# Substitutions in a nanobody designed against CcmA

The target is cell shape determination protein CcmA from Candidatus Komeilibacteria, possibly a single domain of it. The binding site lies mostly on strands and mixes hydrophobic and charged side chains.

Target sequence: MFQNPPQTQKDKGSAETFIGPSVKLEGNFSGEGDVVIEGVMTGNLATKGDIRVGQGASIEAEVRSKNALIAGKVKGNITIGGHLKLASSAIINGDIRTFSLAIDEGAVVNGKIIMGKEKPIKDALSSDMPVDKSKA

Starting nanobody: EVQLVESGGGVVQPGGSLRLSCAASGSIAGARMTAWYRQAPGKQRELVALILRSGSTNSADSVKGRFTISRVNAKDTVYLQMNSLRPEDTALYYCYMWYVRSSEFNEYWGQGTLVTVSS

Predicted structure:
């Protein structure tokens, strides 16, 4: 009997990148989308999206992204524009610059941590836009 | 907080099949990654398969061609179809989800479901 297996529809517009557990990548990566790393990376890693470094992953690189979740090993400096989370298995050797940081118990950081500017949103609350009195 | 509950584990003979399910207490549509990991006694937890938000899937070399990950967003459920099972597939299988939502950056793990492959 011929089967009609269920098929999930794939989103073909994504710029996601996956580096699998058996992959060793050397060089410079610059991307636009999310990056998931379960393997080994050496060099430079930058994206406008979010990065996840898996527990078995080992990164020796400068790392830059919007947000990041790190559960593996990173040797190098980490610059995050938004939120960084270090899982309990994370081991970081290098400096961290991020807007905000969450560290689970057990994570290791050997380096400096600089968290971002205090940017209160008070101006947004006091700023009233002129309403629609213009002719549009 | 999202809760993940795995089911479908059990004892099966070599060459057999199992389908694991992972029910999420919240929407999985926004998850950046959903995955299955496994851990055999005395070994490190390893990635088995993942599916990214786009629907792109990847599997570990050791299970390629035998295991298939899928998800049904409307049911908030992720599946692992496991075929041609071998004794070395015996492990606790964990569901994993990675979310980035507003200002929260969260990962969630299930409690695991045991798969035993033995004659």

Numbering is sequential along each chain and follows no antibody scheme. The binder's CDR1 faces target Asp34, Val36, Asp50 and Arg52, its CDR2 meets target Glu16 and Phe18, and its CDR3 reaches from target Asp50 across Leu69 to Lys85.

All structures and all gains, losses and neutral effects are computed, not measured. Each mutant is compared with the parent sequence, the best design at that point.

## F105L

After F105L, the binder is predicted to bind more tightly. In CDR3, Phe105 lies against target Asn67, Ala68, Leu69 and Lys85. Leucine gives up Asn67 but reaches target His83 and Leu84. The binder shifts, bringing its Val100 against target Asn67 and breaking the salt bridge from its Glu107 to target Arg52. The smaller aliphatic side chain probably fits this surface better. The mutant becomes the parent sequence.

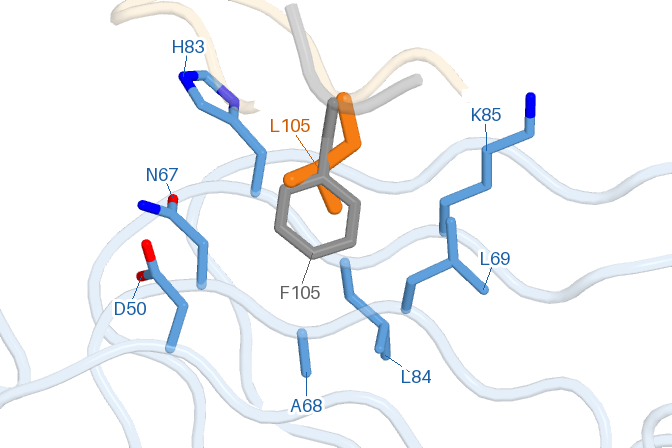
F105L near target Asn67, Leu69, His83 and Lys85, with the old side chain gray, the new one orange and target residues blue. Dashes in these pictures mark polar contacts in a single prediction; the text counts only contacts that most of the models share.

## S54G + V100A + E104Y + L105G

Once these substitutions are in the sequence, predicted affinity is much lower. Binder Gly105 has no side chain to cover the patch around target Leu69, and binder Ala100 loses target Asn67. In CDR2, Gly54 loses a side-chain hydrogen bond to target Glu16. New packing of binder Tyr104 against target His83 apparently cannot compensate.

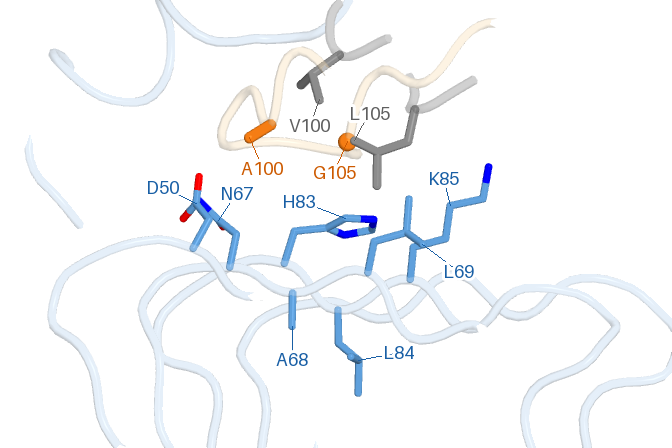
L105G and V100A near target Asp50, Asn67 and Leu69.

## W98D

The computed effect of W98D on binding is a large reduction. In CDR3, Trp98 spans target Asp50, Ile51, Arg52 and Leu69. The mutant cannot be placed reliably on the target, so its contacts are unknown. Aspartate plausibly fails by replacing a broad ring with negative charge near target Asp50.

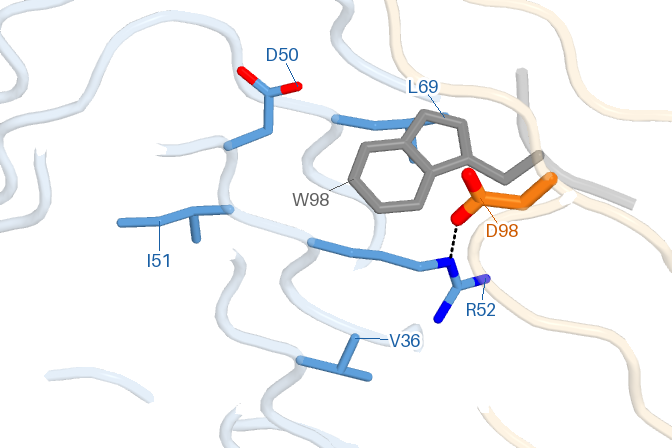
W98D with target Asp50, Ile51, Arg52 and Leu69.

## N58Y + R101K + S103R + L105F

After these substitutions, the binder is expected to bind more loosely. Restoring binder Phe105 forfeits target His83 and Leu84, and binder Trp98 slips off target Leu69. Binder Tyr58 keeps target Phe18, binder Arg103 reaches target Phe99, and position 101 stays unengaged. The reversal at 105 is a likely contributor, given the F105L result.

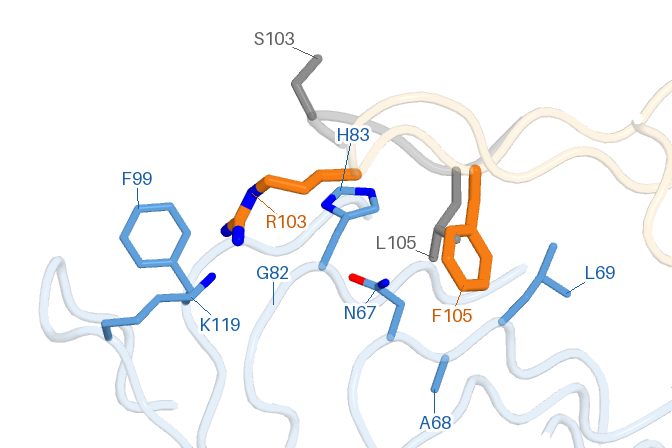
L105F and S103R near target Leu69, His83 and Phe99.

## L52E

With L52E in place, modelled affinity is much lower. In CDR2, Leu52 rests against target Glu16. Glutamate keeps that contact but brings negative charge close to target Asp34, and binder Arg53 and Ser54 lose their backbone hydrogen bonds to target Glu16. Repulsion from these acidic loop residues probably unsettles CDR2.

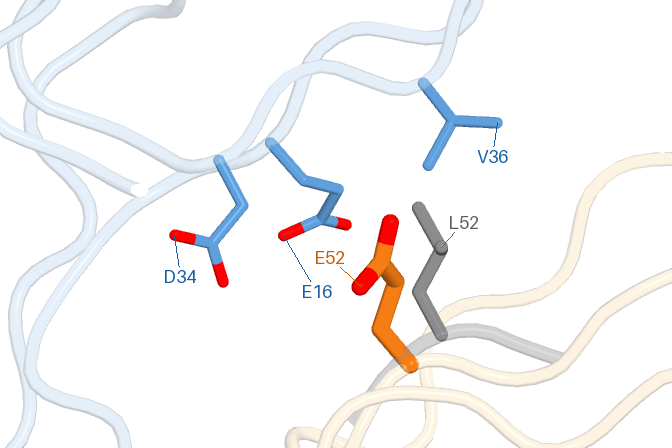
L52E near target Glu16, Asp34 and Val36.

## T57I + L105I

The predicted effect of T57I + L105I is an improvement. Binder Ile105 touches the same target residues as leucine, and position 57 in CDR2 makes no lasting contact before or after. The contacts do not explain the gain, and neither substitution is isolated. Both are carried forward.

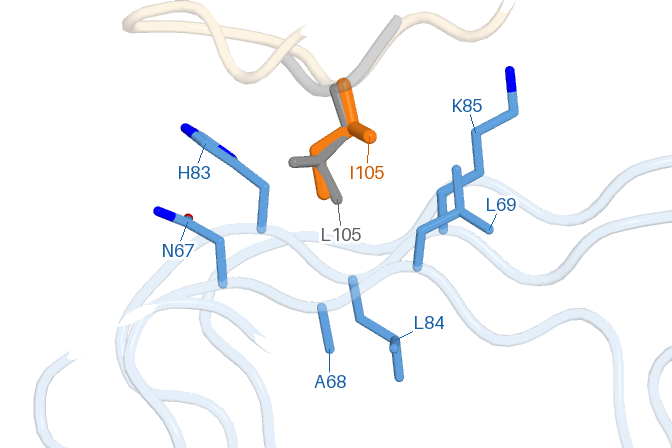
L105I near target Ala68, Leu69, His83 and Lys85.

## N106D

After N106D, the binder is predicted to bind about as before. Neither side chain at this CDR3 position engages the target consistently, which may be why the charge is tolerated. The parent sequence keeps Asn106.

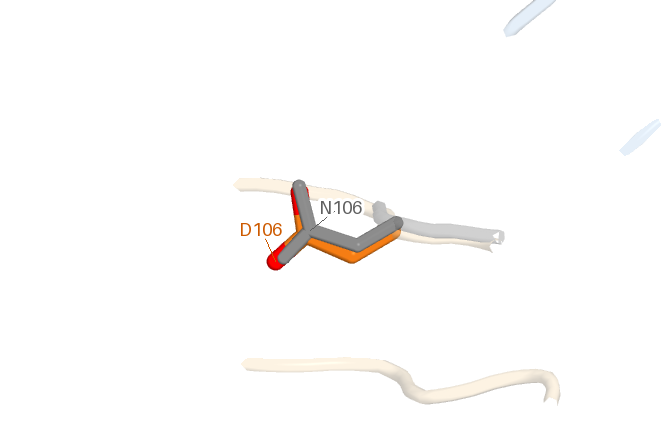
N106D, with no target residue near enough to draw.

## R53K + S54P + S56D + Y96E

Once this set is introduced, computed affinity is far lower. Binder Lys53 loses arginine's salt bridge to target Asp34 and its backbone hydrogen bond to target Glu16. Binder Pro54, lacking both a hydroxyl and a backbone NH, loses serine's bonds to the same glutamate. In CDR3, Glu96 trades tyrosine's packing and hydrogen bond with target Arg52 for a salt bridge. The disrupted CDR2 network is a plausible, though not isolated, cause.

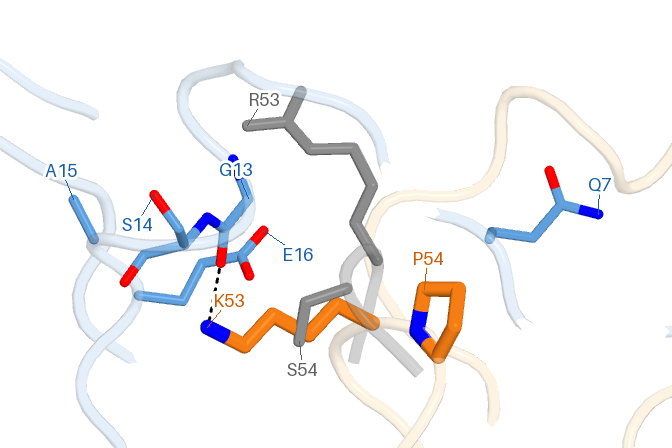
R53K and S54P near target Ala15 and Glu16, with the old binder laid onto the new pose.

## V100L + S103R + E104D + I105M

The modelled effect of these CDR3 substitutions is a large reduction in binding. Binder Met105 touches only target Asn67 and His83, while binder Leu100 merely grazes target Asp50. Binder Ser102 also loses its backbone hydrogen bond to target His83. The longer side chains may prevent the loop from seating closely.

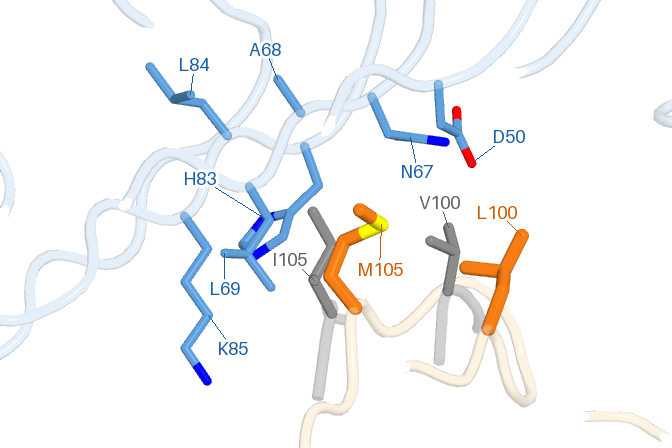
I105M and V100L near target Asp50, Asn67 and His83.

## L52F + N58I + E104D + I105V

After these substitutions, the binder is expected to bind more tightly. Binder Phe52 keeps target Glu16 and adds Val36, while binder Ile58 offers target Phe18 a more hydrophobic partner. Binder Val105 covers target Asn67, Leu69, His83 and Lys85, and binder Asn106 gains a hydrogen bond to that lysine. Binder Asp104, like glutamate, only brushes target His83.

These gains may outweigh losses that include the hydrogen bond from binder Asp61 to target Ser22, although no single substitution can be credited. All four enter the parent sequence.

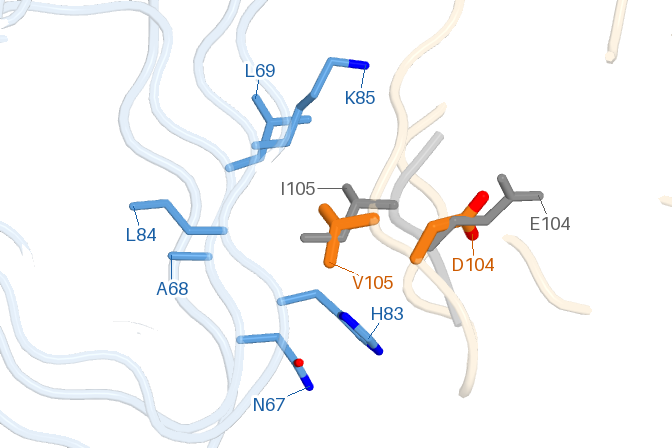
I105V and E104D near target Asn67, Leu69, His83 and Lys85.

## M33V + F52K + Y96E + S102H

With this set in the sequence, predicted affinity is much lower. In CDR1, Met33 lies against target Val36 and Arg52, whereas valine scarcely reaches the arginine. Binder Lys52 leaves target Glu16 and Val36 for Asp34. Binder Glu96 again pairs with target Arg52, and framework Tyr37 loses its hydrogen bond to target Glu38. Uncovering target Val36 may account for part of the loss.

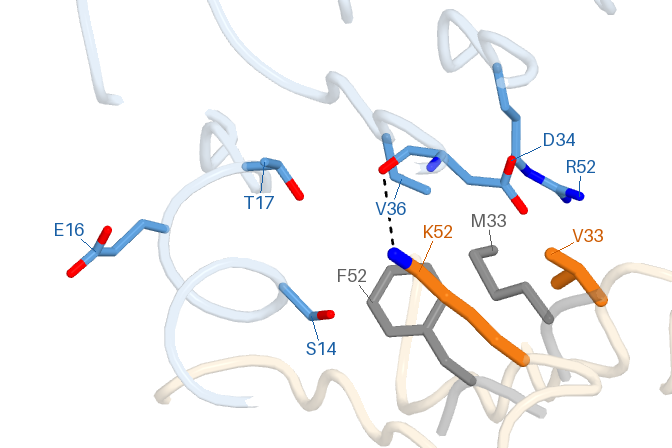
F52K and M33V near target Glu16, Asp34, Val36 and Arg52.

## I58V

The computed effect of I58V is roughly neutral. Both side chains lie against target Phe18, suggesting that isoleucine's extra carbon adds little. The parent sequence retains Ile58.

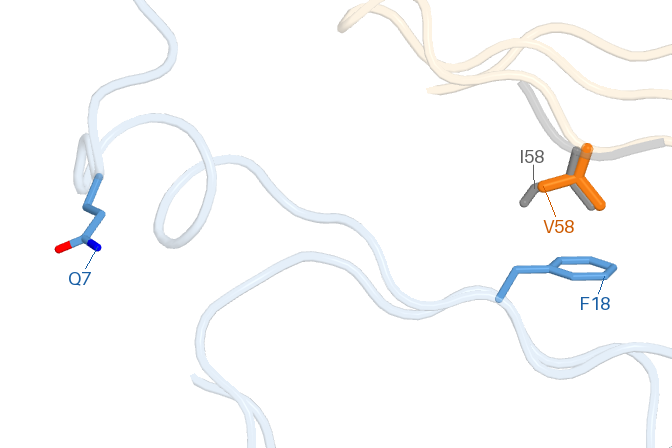
I58V near target Gln7 and Phe18.

## R32E

After R32E, the binder is predicted to bind more loosely. In CDR1, Arg32 forms salt bridges with target Asp34 and Asp50. Glutamate sits near the same carboxylates, presumably turning attraction into repulsion.

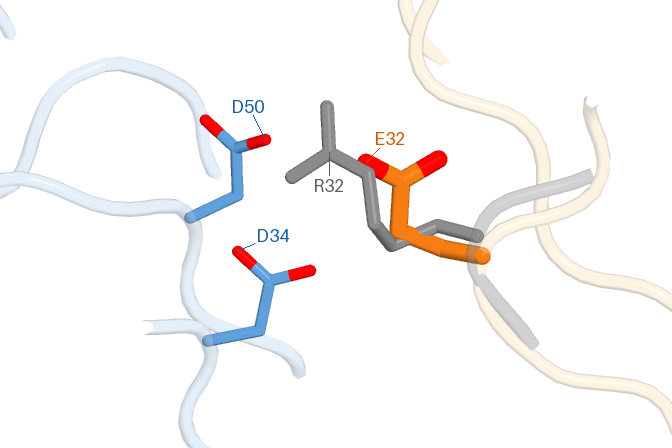
R32E near target Asp34 and Asp50.

## S54D + D104T

Once S54D + D104T is present, expected affinity is lower. Binder Asp54 replaces a hydrogen bond to target Glu16 with a nearby like charge, while binder Thr104 remains marginal at target His83. The binder shifts, and its Asn106 loses target Lys85. Repulsion at position 54 seems the likelier cause.

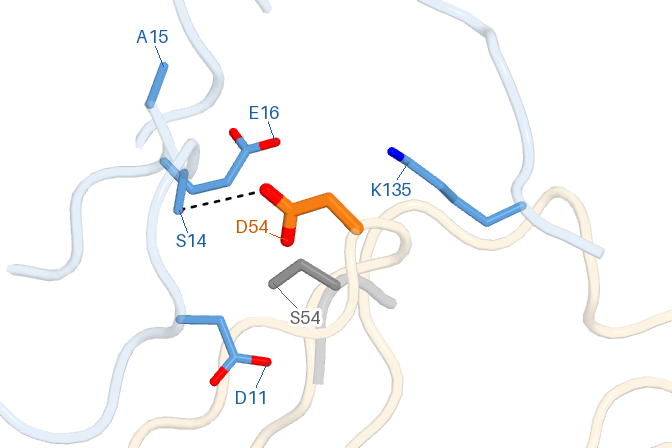
S54D near target Ser14, Ala15 and Glu16.

## F52R + W98L

The predicted effect of F52R + W98L is a reduction in binding. Binder Arg52 gains a salt bridge to target Glu16 and a hydrogen bond to the backbone of target Thr17, but leaves Val36. Binder Leu98 keeps target Arg52 and Leu69 while losing Asp50 and Ile51. The new polar contacts apparently do not repay the lost aromatic packing.

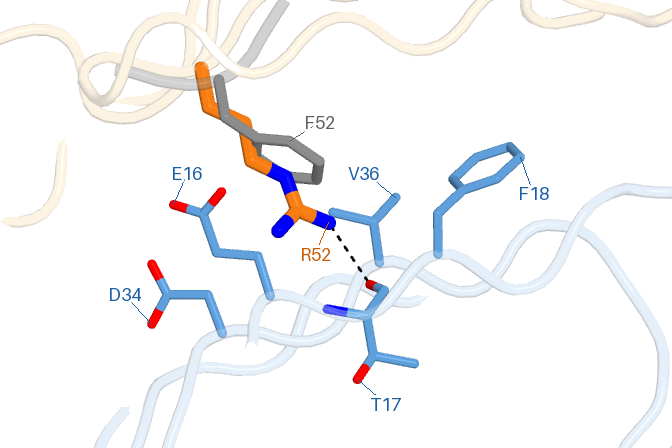
F52R near target Glu16, Thr17 and Val36.

## I58H + W98N + V100N + S103A

After these substitutions, modelled binding is far weaker. Binder Asn98 retains only a glancing contact with target Leu69. Binder Asn100 trades packing for a hydrogen bond to target Asp50, binder His58 stays on target Phe18, and binder Ala103 meets target His83. Losing the tryptophan probably matters most, consistent with W98D.

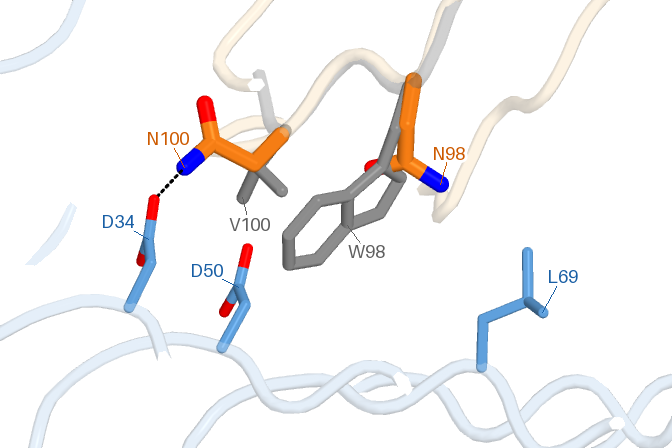
W98N and V100N near target Asp34, Asp50 and Leu69, with the old binder laid onto the new pose.

## The resulting design

The best design is L52F + T57I + N58I + E104D + F105V relative to the start. It is predicted to bind far better than the starting nanobody, and its interface is modelled with confidence.

Final sequence: EVQLVESGGGVVQPGGSLRLSCAASGSIAGARMTAWYRQAPGKQRELVALIFRSGSIISADSVKGRFTISRVNAKDTVYLQMNSLRPEDTALYYCYMWYVRSSDVNEYWGQGTLVTVSS

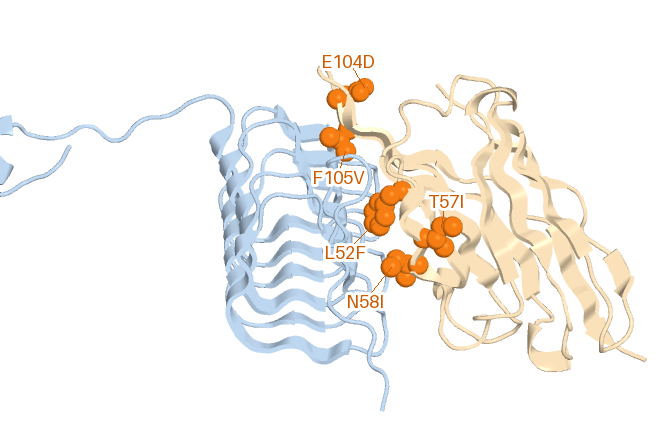
The final complex, with the target pale blue, the binder pale orange and side chains that differ from the start as orange spheres.

## What the predictions favor

In CDR3, the predictions favor tryptophan at 98, spanning target Asp50, Ile51, Arg52 and Leu69, and a branched aliphatic residue at 105, against target Leu69, His83 and Lys85. Leucine outperforms phenylalanine there, while isoleucine and valine appear in improved combinations. Binder Met33, Tyr96 and Val100 are worth keeping, although they are only replaced alongside other residues.

Near the target's acidic residues, the predictions favor binder Arg32 for salt bridges, a hydrogen-bonding serine at 54 and a large hydrophobic residue at 52. At binder position 58, isoleucine or valine suits target Phe18. They disfavor acidic side chains at binder positions 32, 52 and probably 54, smaller replacements for Trp98 and, on evidence from combinations only, glycine or methionine at 105.